Engineer: The target is the GGDEF domain of the probable diguanylate cyclase DgcF from Escherichia coli O157:H7: QHLTVMLLDIDYFKSINDNYGHECGDKVLSVFARHIQKIVGDKGLVARMGGEEFAVAVPSVNPVDGLLMAEKIRKGVELQPFTWQQKTLYLTVSIGVGSGRASYRTLTDDFNKLMVEADTCLYRSKKDGRNRTSTMRY

The starting design is a 78-residue minibinder: SLDEFRNPDLINMTDKELEDLHKRLKKEEERLLKFTDEESKDELFFVKLIILVVEKQMERDKKEREENGGKPKGDRRN

Co-folded model of the target and the binder:
């Protein structure tokens, strides 16, 4: 069975807090979480991993569908301006994707391996200019 | 069917709600381990996956409370 894991990090989130305050940052996090949950739907699970970092786990038919979902999230963030106190903010997200086969028998190890892969790819997305999705396969 | 566990809003759950969900998931995992048919194995995969994700969220929420309970750090809570 296939499993796709994504790690997502809001680009330049510290700057949002610095320029607009922590209340704005908190609202950004809430809107972002809702956006991810809307796209993932009942296909998978969404968790928060850190201050501006989120995780998605999707049992999927193949890795391509997982990548398409990640790109849908990223593009949706890019195309949806955020409004705070009559100002418009344009947000982006960097995504790292880990995909592979998983089994109920070895799921803990399979999941952890994919999380490491996703983290490596997230770092690559940030290093390569942000606002992008990276995978080991593409 | 495990429809009650699909699309949980984990990020917005309280500590109590996460703990209650975790307990129900562990009980369902124990139940499913008694069966060997393919449907039960598929359900077990999904239940185990939810448990792993819930545990990550619980661990992260505990760490965030410990940091914020002692000192303000400018982190987001909601």

How does it sit?

Analyst: Every structure and binding outcome here is a computed prediction, with no measurement behind it. The binder's second helix lays F45, L49, L52 and V53 across a largely hydrophobic patch that includes target L3, L45, Y104, L107 and F111. A short binder strand, residues 7 to 9, lies by target Q37, D42 and L45, and the binder's tail reaches target H22 and D26.

Engineer: That is our first baseline. My colleague thinks the binder replacement N78D weakens binding. Is that true?

Analyst: No, predicted binding is comparable. N78, at the tip of the tail, only grazes target R48, and aspartate finds no lasting partner despite its negative charge. The baseline stays.

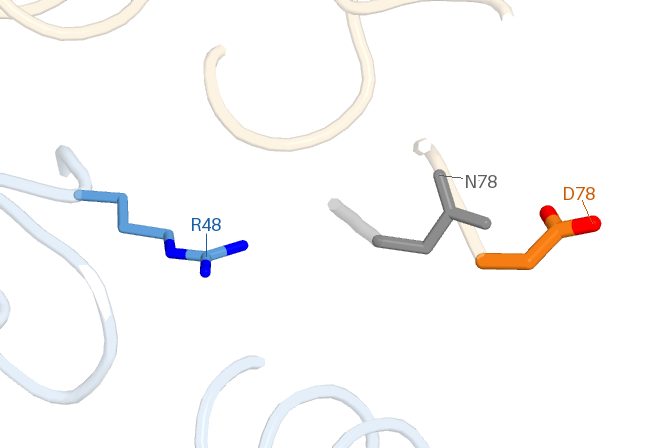
N78D is shown near target R48, with the old side chain gray, the new one orange and target residues blue. Throughout, dashed lines are the polar contacts of just the one model drawn; the discussion ignores those that don't recur across predictions.

Engineer: Tighter or looser binding after F45M?

Analyst: Looser, by prediction. From the second helix, F45 rests against target Q1, P59, A102, S103, Y104 and L107. Methionine loses target P59 and S103, which suggests that a broad, rigid ring fills this site better than a slim, flexible chain. F45 stays.

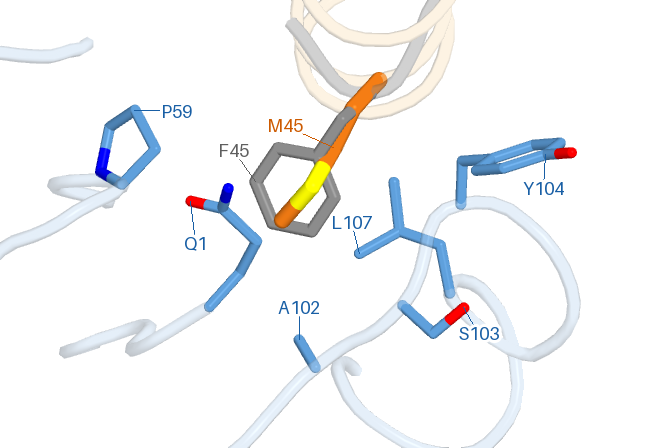
F45M is shown with target Q1, P59, A102, S103, Y104 and L107.

Engineer: Does G74S impair binding?

Analyst: No, modelled binding is left intact. In the tail, the backbone of G74 hydrogen-bonds to target H22, while serine holds no persistent contact. That bond apparently contributes little, and the baseline stands.

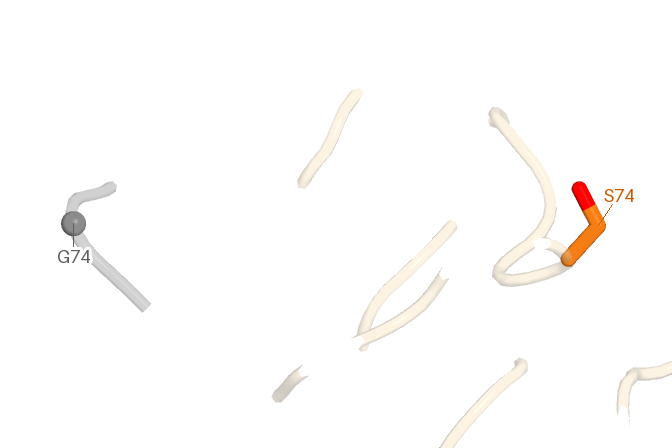
G74S is shown with the old binder laid onto the new pose and no target residue close enough to draw.

Engineer: Rate R76V as positive, negative or null for affinity.

Analyst: Null is the prediction. Tail residue R76 forms a salt bridge with target D26, and uncharged valine lets go entirely. A charge pair on a flexible tail may gain little over contact with water. The baseline keeps R76.

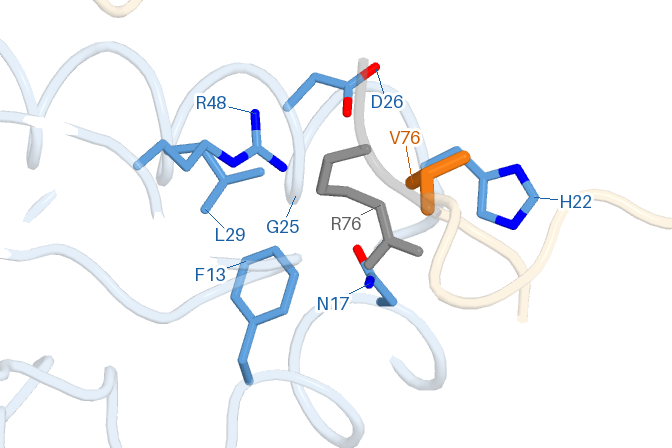
R76V is shown with target residues including H22, D26 and R48.

Engineer: I'm deciding whether to order L52P. Does it bind better or worse than the baseline?

Analyst: Far worse, in the prediction. L52, in the second helix, nestles against target L107, T108 and F111, of which proline only brushes F111. Binder K41 also loses target Y104, although binder I11 gains target R48. Proline lacks the backbone NH that a helix needs, so it probably distorts the helix as well as shrinking the hydrophobic contact. L52 stays.

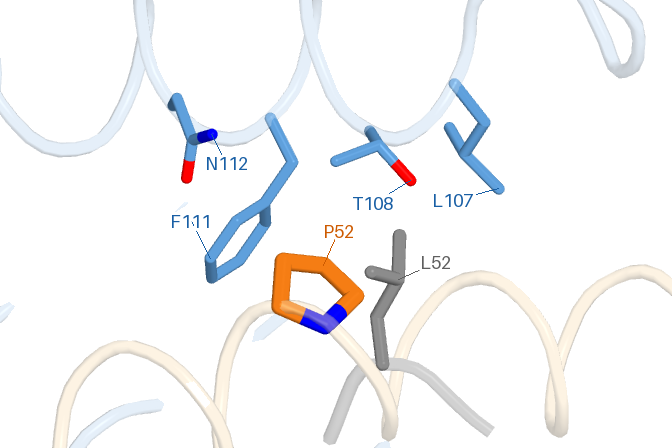
L52P is shown with target L107, T108, F111 and N112.

Engineer: My colleague expects N7T with L49Y to bind more poorly. Do you agree?

Analyst: Yes, predicted binding is far poorer. In the baseline, strand residue N7 meets target G41 and D42, and helix residue L49 sits among target L3, L45, A57, P59 and F111. The variant cannot be placed reliably, so its contacts are unknown. A bulky, polar-tipped tyrosine may not fit that hydrophobic pocket, but this step cannot separate the replacements. Neither is kept.

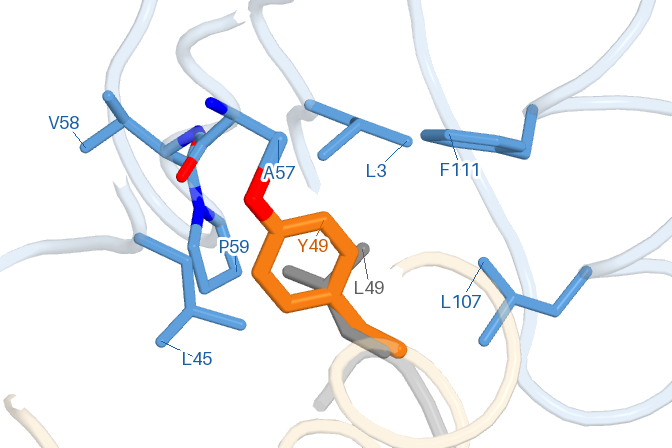
L49Y is shown with target residues including L3, L45, A57, P59 and F111.

Engineer: Is binding tighter or looser with P8L?

Analyst: Tighter, as computed, so P8L enters the baseline. In the strand, P8 leans on target L45, whereas leucine only skims target Q37, and binder N7 loses target G41. These contacts don't explain the gain. One possibility is that removing proline frees the backbone to adopt a better strand shape.

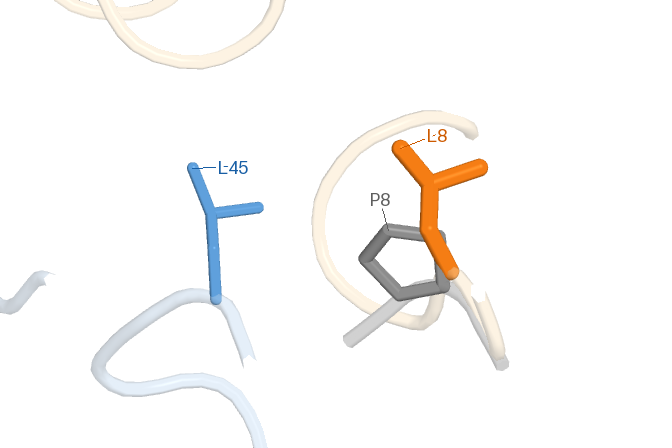
P8L is shown with target L45.

Engineer: Does D75K harm binding relative to this new baseline?

Analyst: No, binding is expected to hold. Neither residue at this tail position settles on the target, so the charge reversal probably goes unfelt. The baseline is unchanged.

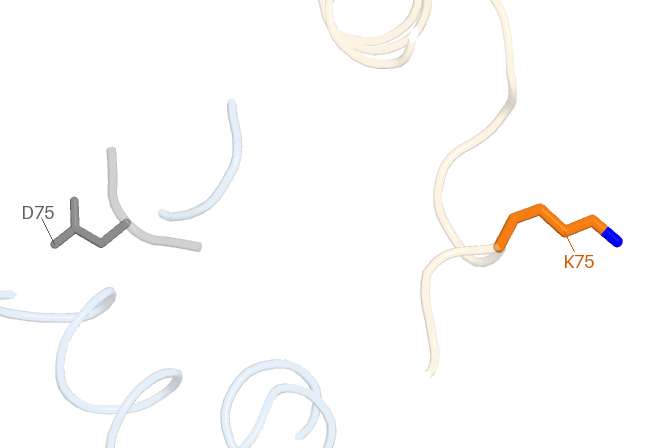
D75K is shown with the old binder overlaid on the new pose and no target residue within drawing range.

Engineer: Is G74R positive, negative or null for affinity?

Analyst: Most likely null, going by the prediction. In this baseline G74 has no stable partner on the target, and the long, charged arginine finds none either. It is not carried forward.

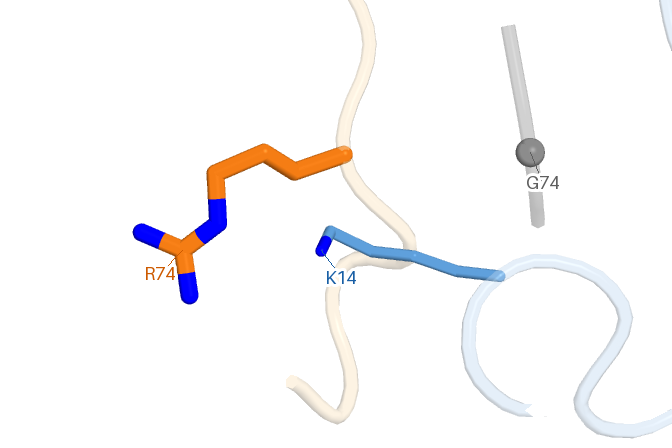
G74R is shown near target K14, with the old binder laid onto the new pose.

Engineer: If I order N7Q with L10V, should I expect better or worse binding?

Analyst: Worse; predicted binding drops. Glutamine gives up the strand's faint contact with target D42, while valine, in the adjoining loop, grazes target V46 just as leucine does. Binder V53 loses target F111, and binder R60 comes against target R48, putting positive charges together. Either effect could hurt, but neither replacement can be singled out. Both are dropped.

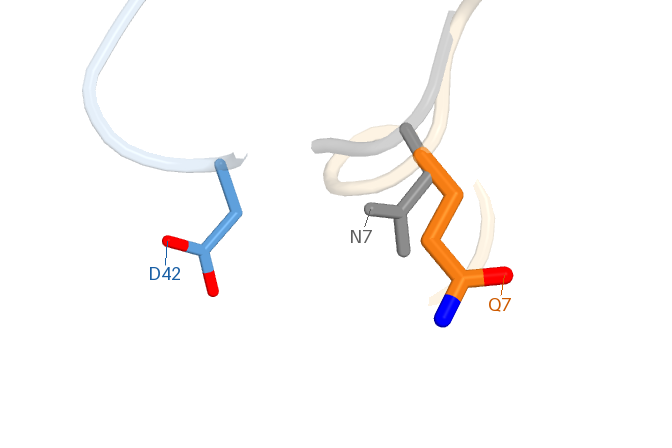
N7Q is shown with target D42.

Engineer: My colleague suspects that R77V with N78D binds more poorly. What is your opinion?

Analyst: Computed binding is comparable. Both tail positions lack lasting target contacts before and after, which may be why the shift toward negative charge matters so little. The baseline stands.

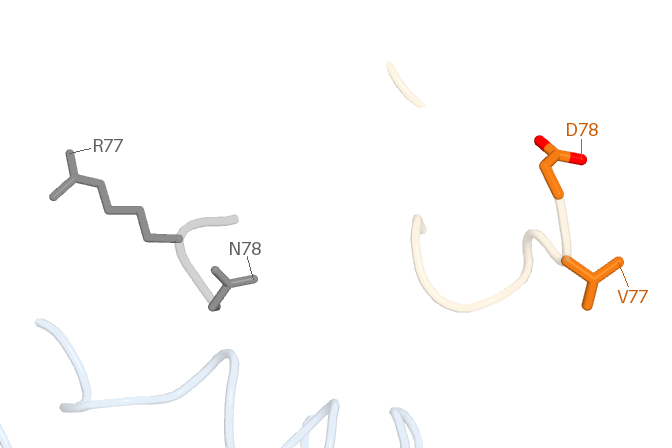
R77V and N78D are shown with the old binder overlaid on the new pose and no target residue near enough to draw.

Engineer: Tighter or looser after L8M with L52F?

Analyst: Much looser, as modelled. Methionine skims target Q37 as L8 does, but F52 keeps only target F111, losing L107 and T108. The pose shifts, binder V53 loses target F111, and binder K56 loses target M49 and F111. The ring may be too bulky for the helix to seat properly, though a contribution from L8M cannot be excluded. Both leucines stay.

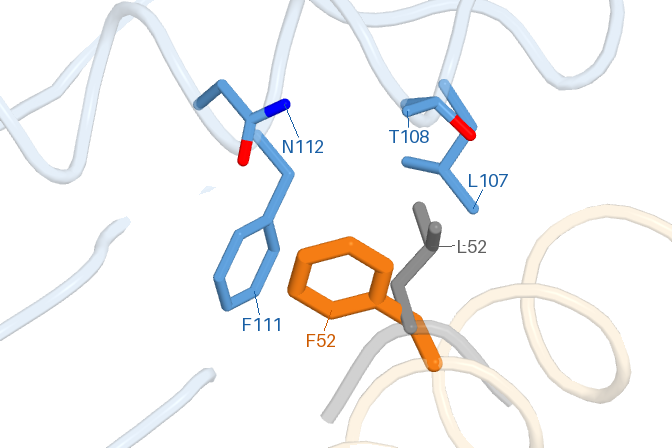
L52F is shown with target L107, T108, F111 and N112.

Engineer: Does R60H impair binding?

Analyst: No, predicted binding is preserved. R60, late in the second helix, lies against target M49, and histidine touches target R48 and G50 as well. The wider contact brings no evident benefit, so R60 remains.

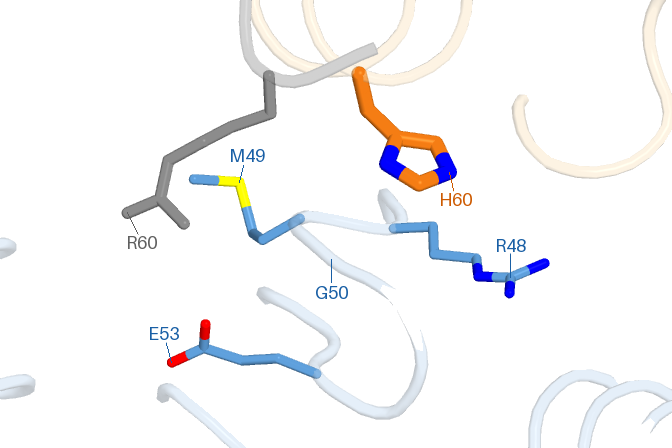
R60H is shown with target R48, M49, G50 and E53.

Engineer: How would you rate I11Y with G74T for affinity?

Analyst: Positive, by prediction, and both join the baseline. In the loop after the strand, I11 contacts target A33, V46, A47 and F54. Tyrosine instead lies along target R48, M49, G50 and G51, with a backbone-to-backbone hydrogen bond to R48. Binder position 74 stays free of the target.

The pose shifts, and binder R6 now pairs its backbone with target V46 and hydrogen-bonds to the backbone of target D42. In exchange, binder L49 loses target L45, binder K56 loses target F111, and binder Q57 loses its bond to target R48. Pairing along the target's strand plausibly explains the gain, though this step isolates neither replacement.

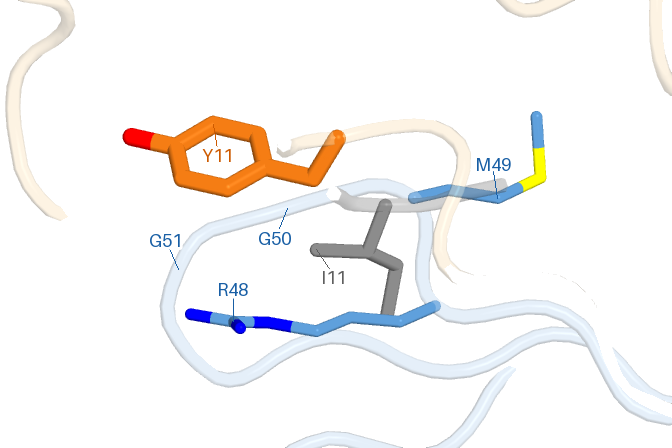
I11Y is shown with target R48, M49, G50 and G51, with the old binder laid onto the new pose.

Engineer: I'm considering ordering L44I with R77D. Better or worse than that baseline?

Analyst: Neither; expected binding is about the same. In the second helix, isoleucine meets target Y104 as the similarly sized leucine does. The tail loses a glancing contact with target F13, and binder R6 gains a hydrogen bond to the backbone of target G44. Neither replacement is adopted.

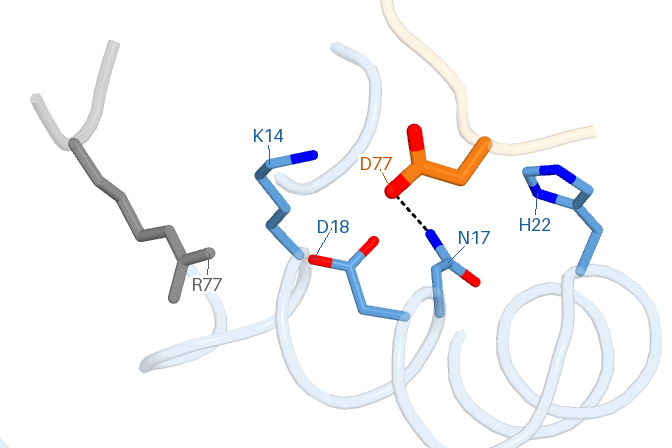
R77D is shown with target K14, N17, D18 and H22, with the old binder overlaid on the new pose.

Engineer: Is it true, as my colleague believes, that R6L with K56I weakens binding?

Analyst: No, modelled binding is comparable. At loop position 6, leucine loses the hydrogen bond to target D42 but retains the backbone pairing with target V46. In the helix, I56 reaches beyond target M49 to F111 and M115. Binder R60 takes over from Q57 in bonding to the backbone of target M49. Gains and losses may cancel, and the baseline stays.

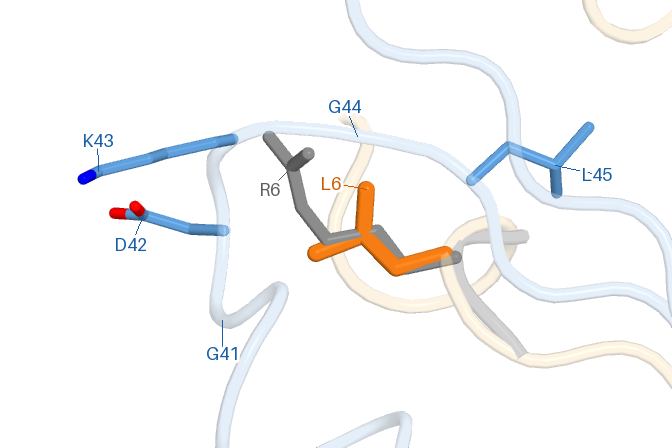
R6L is shown with target G41, D42, K43, G44 and L45.

Engineer: Tighter or looser after Y11Q?

Analyst: Neither, really, in the prediction. Glutamine loses target M49 and G51 but still touches target R48 and G50 and keeps the backbone bond to R48. This suggests that the pairing matters more than the aromatic ring. Y11 stays.

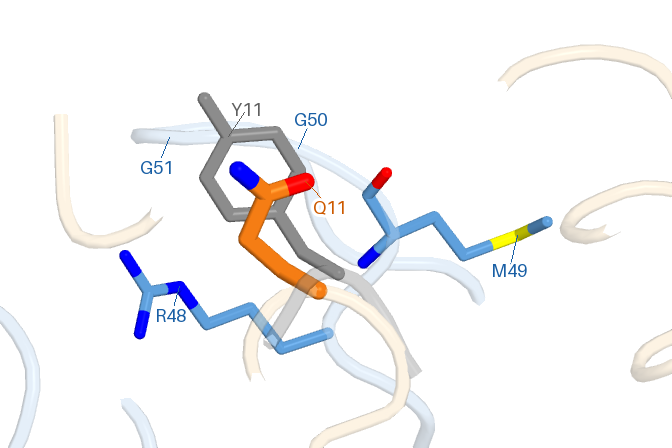
Y11Q is shown with target R48, M49, G50 and G51.

Engineer: Does K56N weaken binding?

Analyst: No, computed binding holds. Lysine rests on target M49, while the shorter asparagine only brushes target M49 and M115. Binder V53 loses target M49, and binder R6 and R60 gain hydrogen bonds to the backbones of target G44 and M49, respectively. The position seems tolerant, and K56 remains.

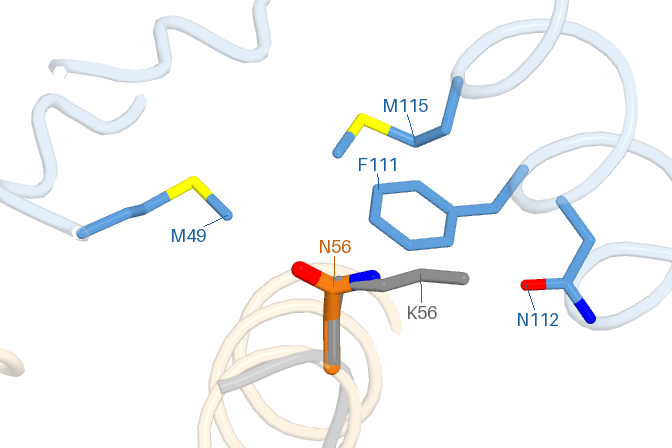
K56N is shown with target M49, F111, N112 and M115.

Engineer: Before I order R77G, does it bind better or worse?

Analyst: About the same, as predicted. R77 grazes target F13, whereas the glycine backbone hydrogen-bonds to target R48, and binder N78 gains contact with target F13 and hydrogen bonds to target H22. Tail contacts again appear to count for little, and the baseline stands.

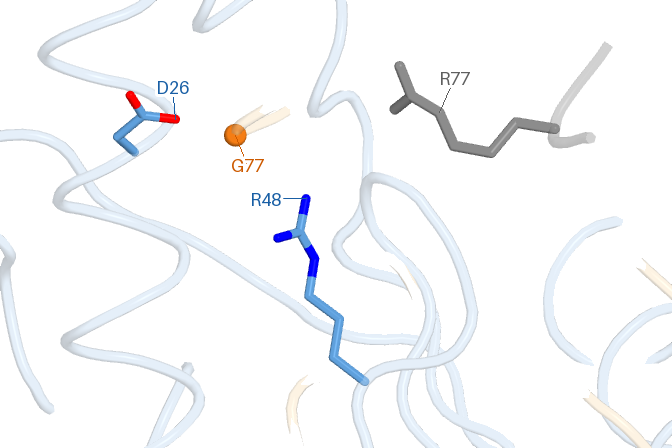
R77G is shown with target D26 and R48, with the old binder laid onto the new pose.

Engineer: Which design is best overall?

Analyst: The one carrying P8L, I11Y and G74T, which is predicted to bind far better than the start, with a confidently modelled interface: SLDEFRNLDLYNMTDKELEDLHKRLKKEEERLLKFTDEESKDELFFVKLIILVVEKQMERDKKEREENGGKPKTDRRN

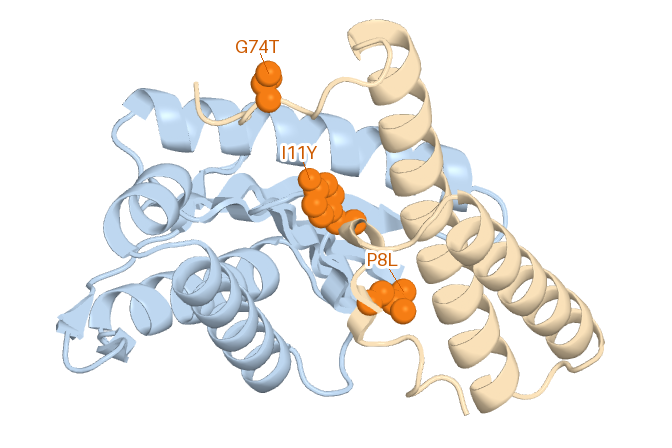
The whole final complex is shown with the target pale blue, the binder pale orange and the side chains that differ from the start as orange spheres.

Engineer: What does this target want from a binder?

Analyst: The predictions favor a helix with a closely fitted hydrophobic face. That means an aromatic ring at binder position 45, between target P59 and Y104, and leucines at 49 and 52, around target F111. They disfavor methionine at 45 and, strongly, proline at 52. Aromatics at 49 or 52 look risky, though each appears only alongside another replacement.

They also favor backbone pairing with target V46 and R48, supplied in the final design by binder R6, L8, L10 and Y11, with binder D9 adding a salt bridge to target R48. Leucine is preferred to proline at 8, tyrosine or glutamine serves at 11, and N7Q with L10V is best avoided. Binder positions 44, 56 and 60 tolerate the replacements tried, while making or breaking tail contacts leaves predicted binding much the same.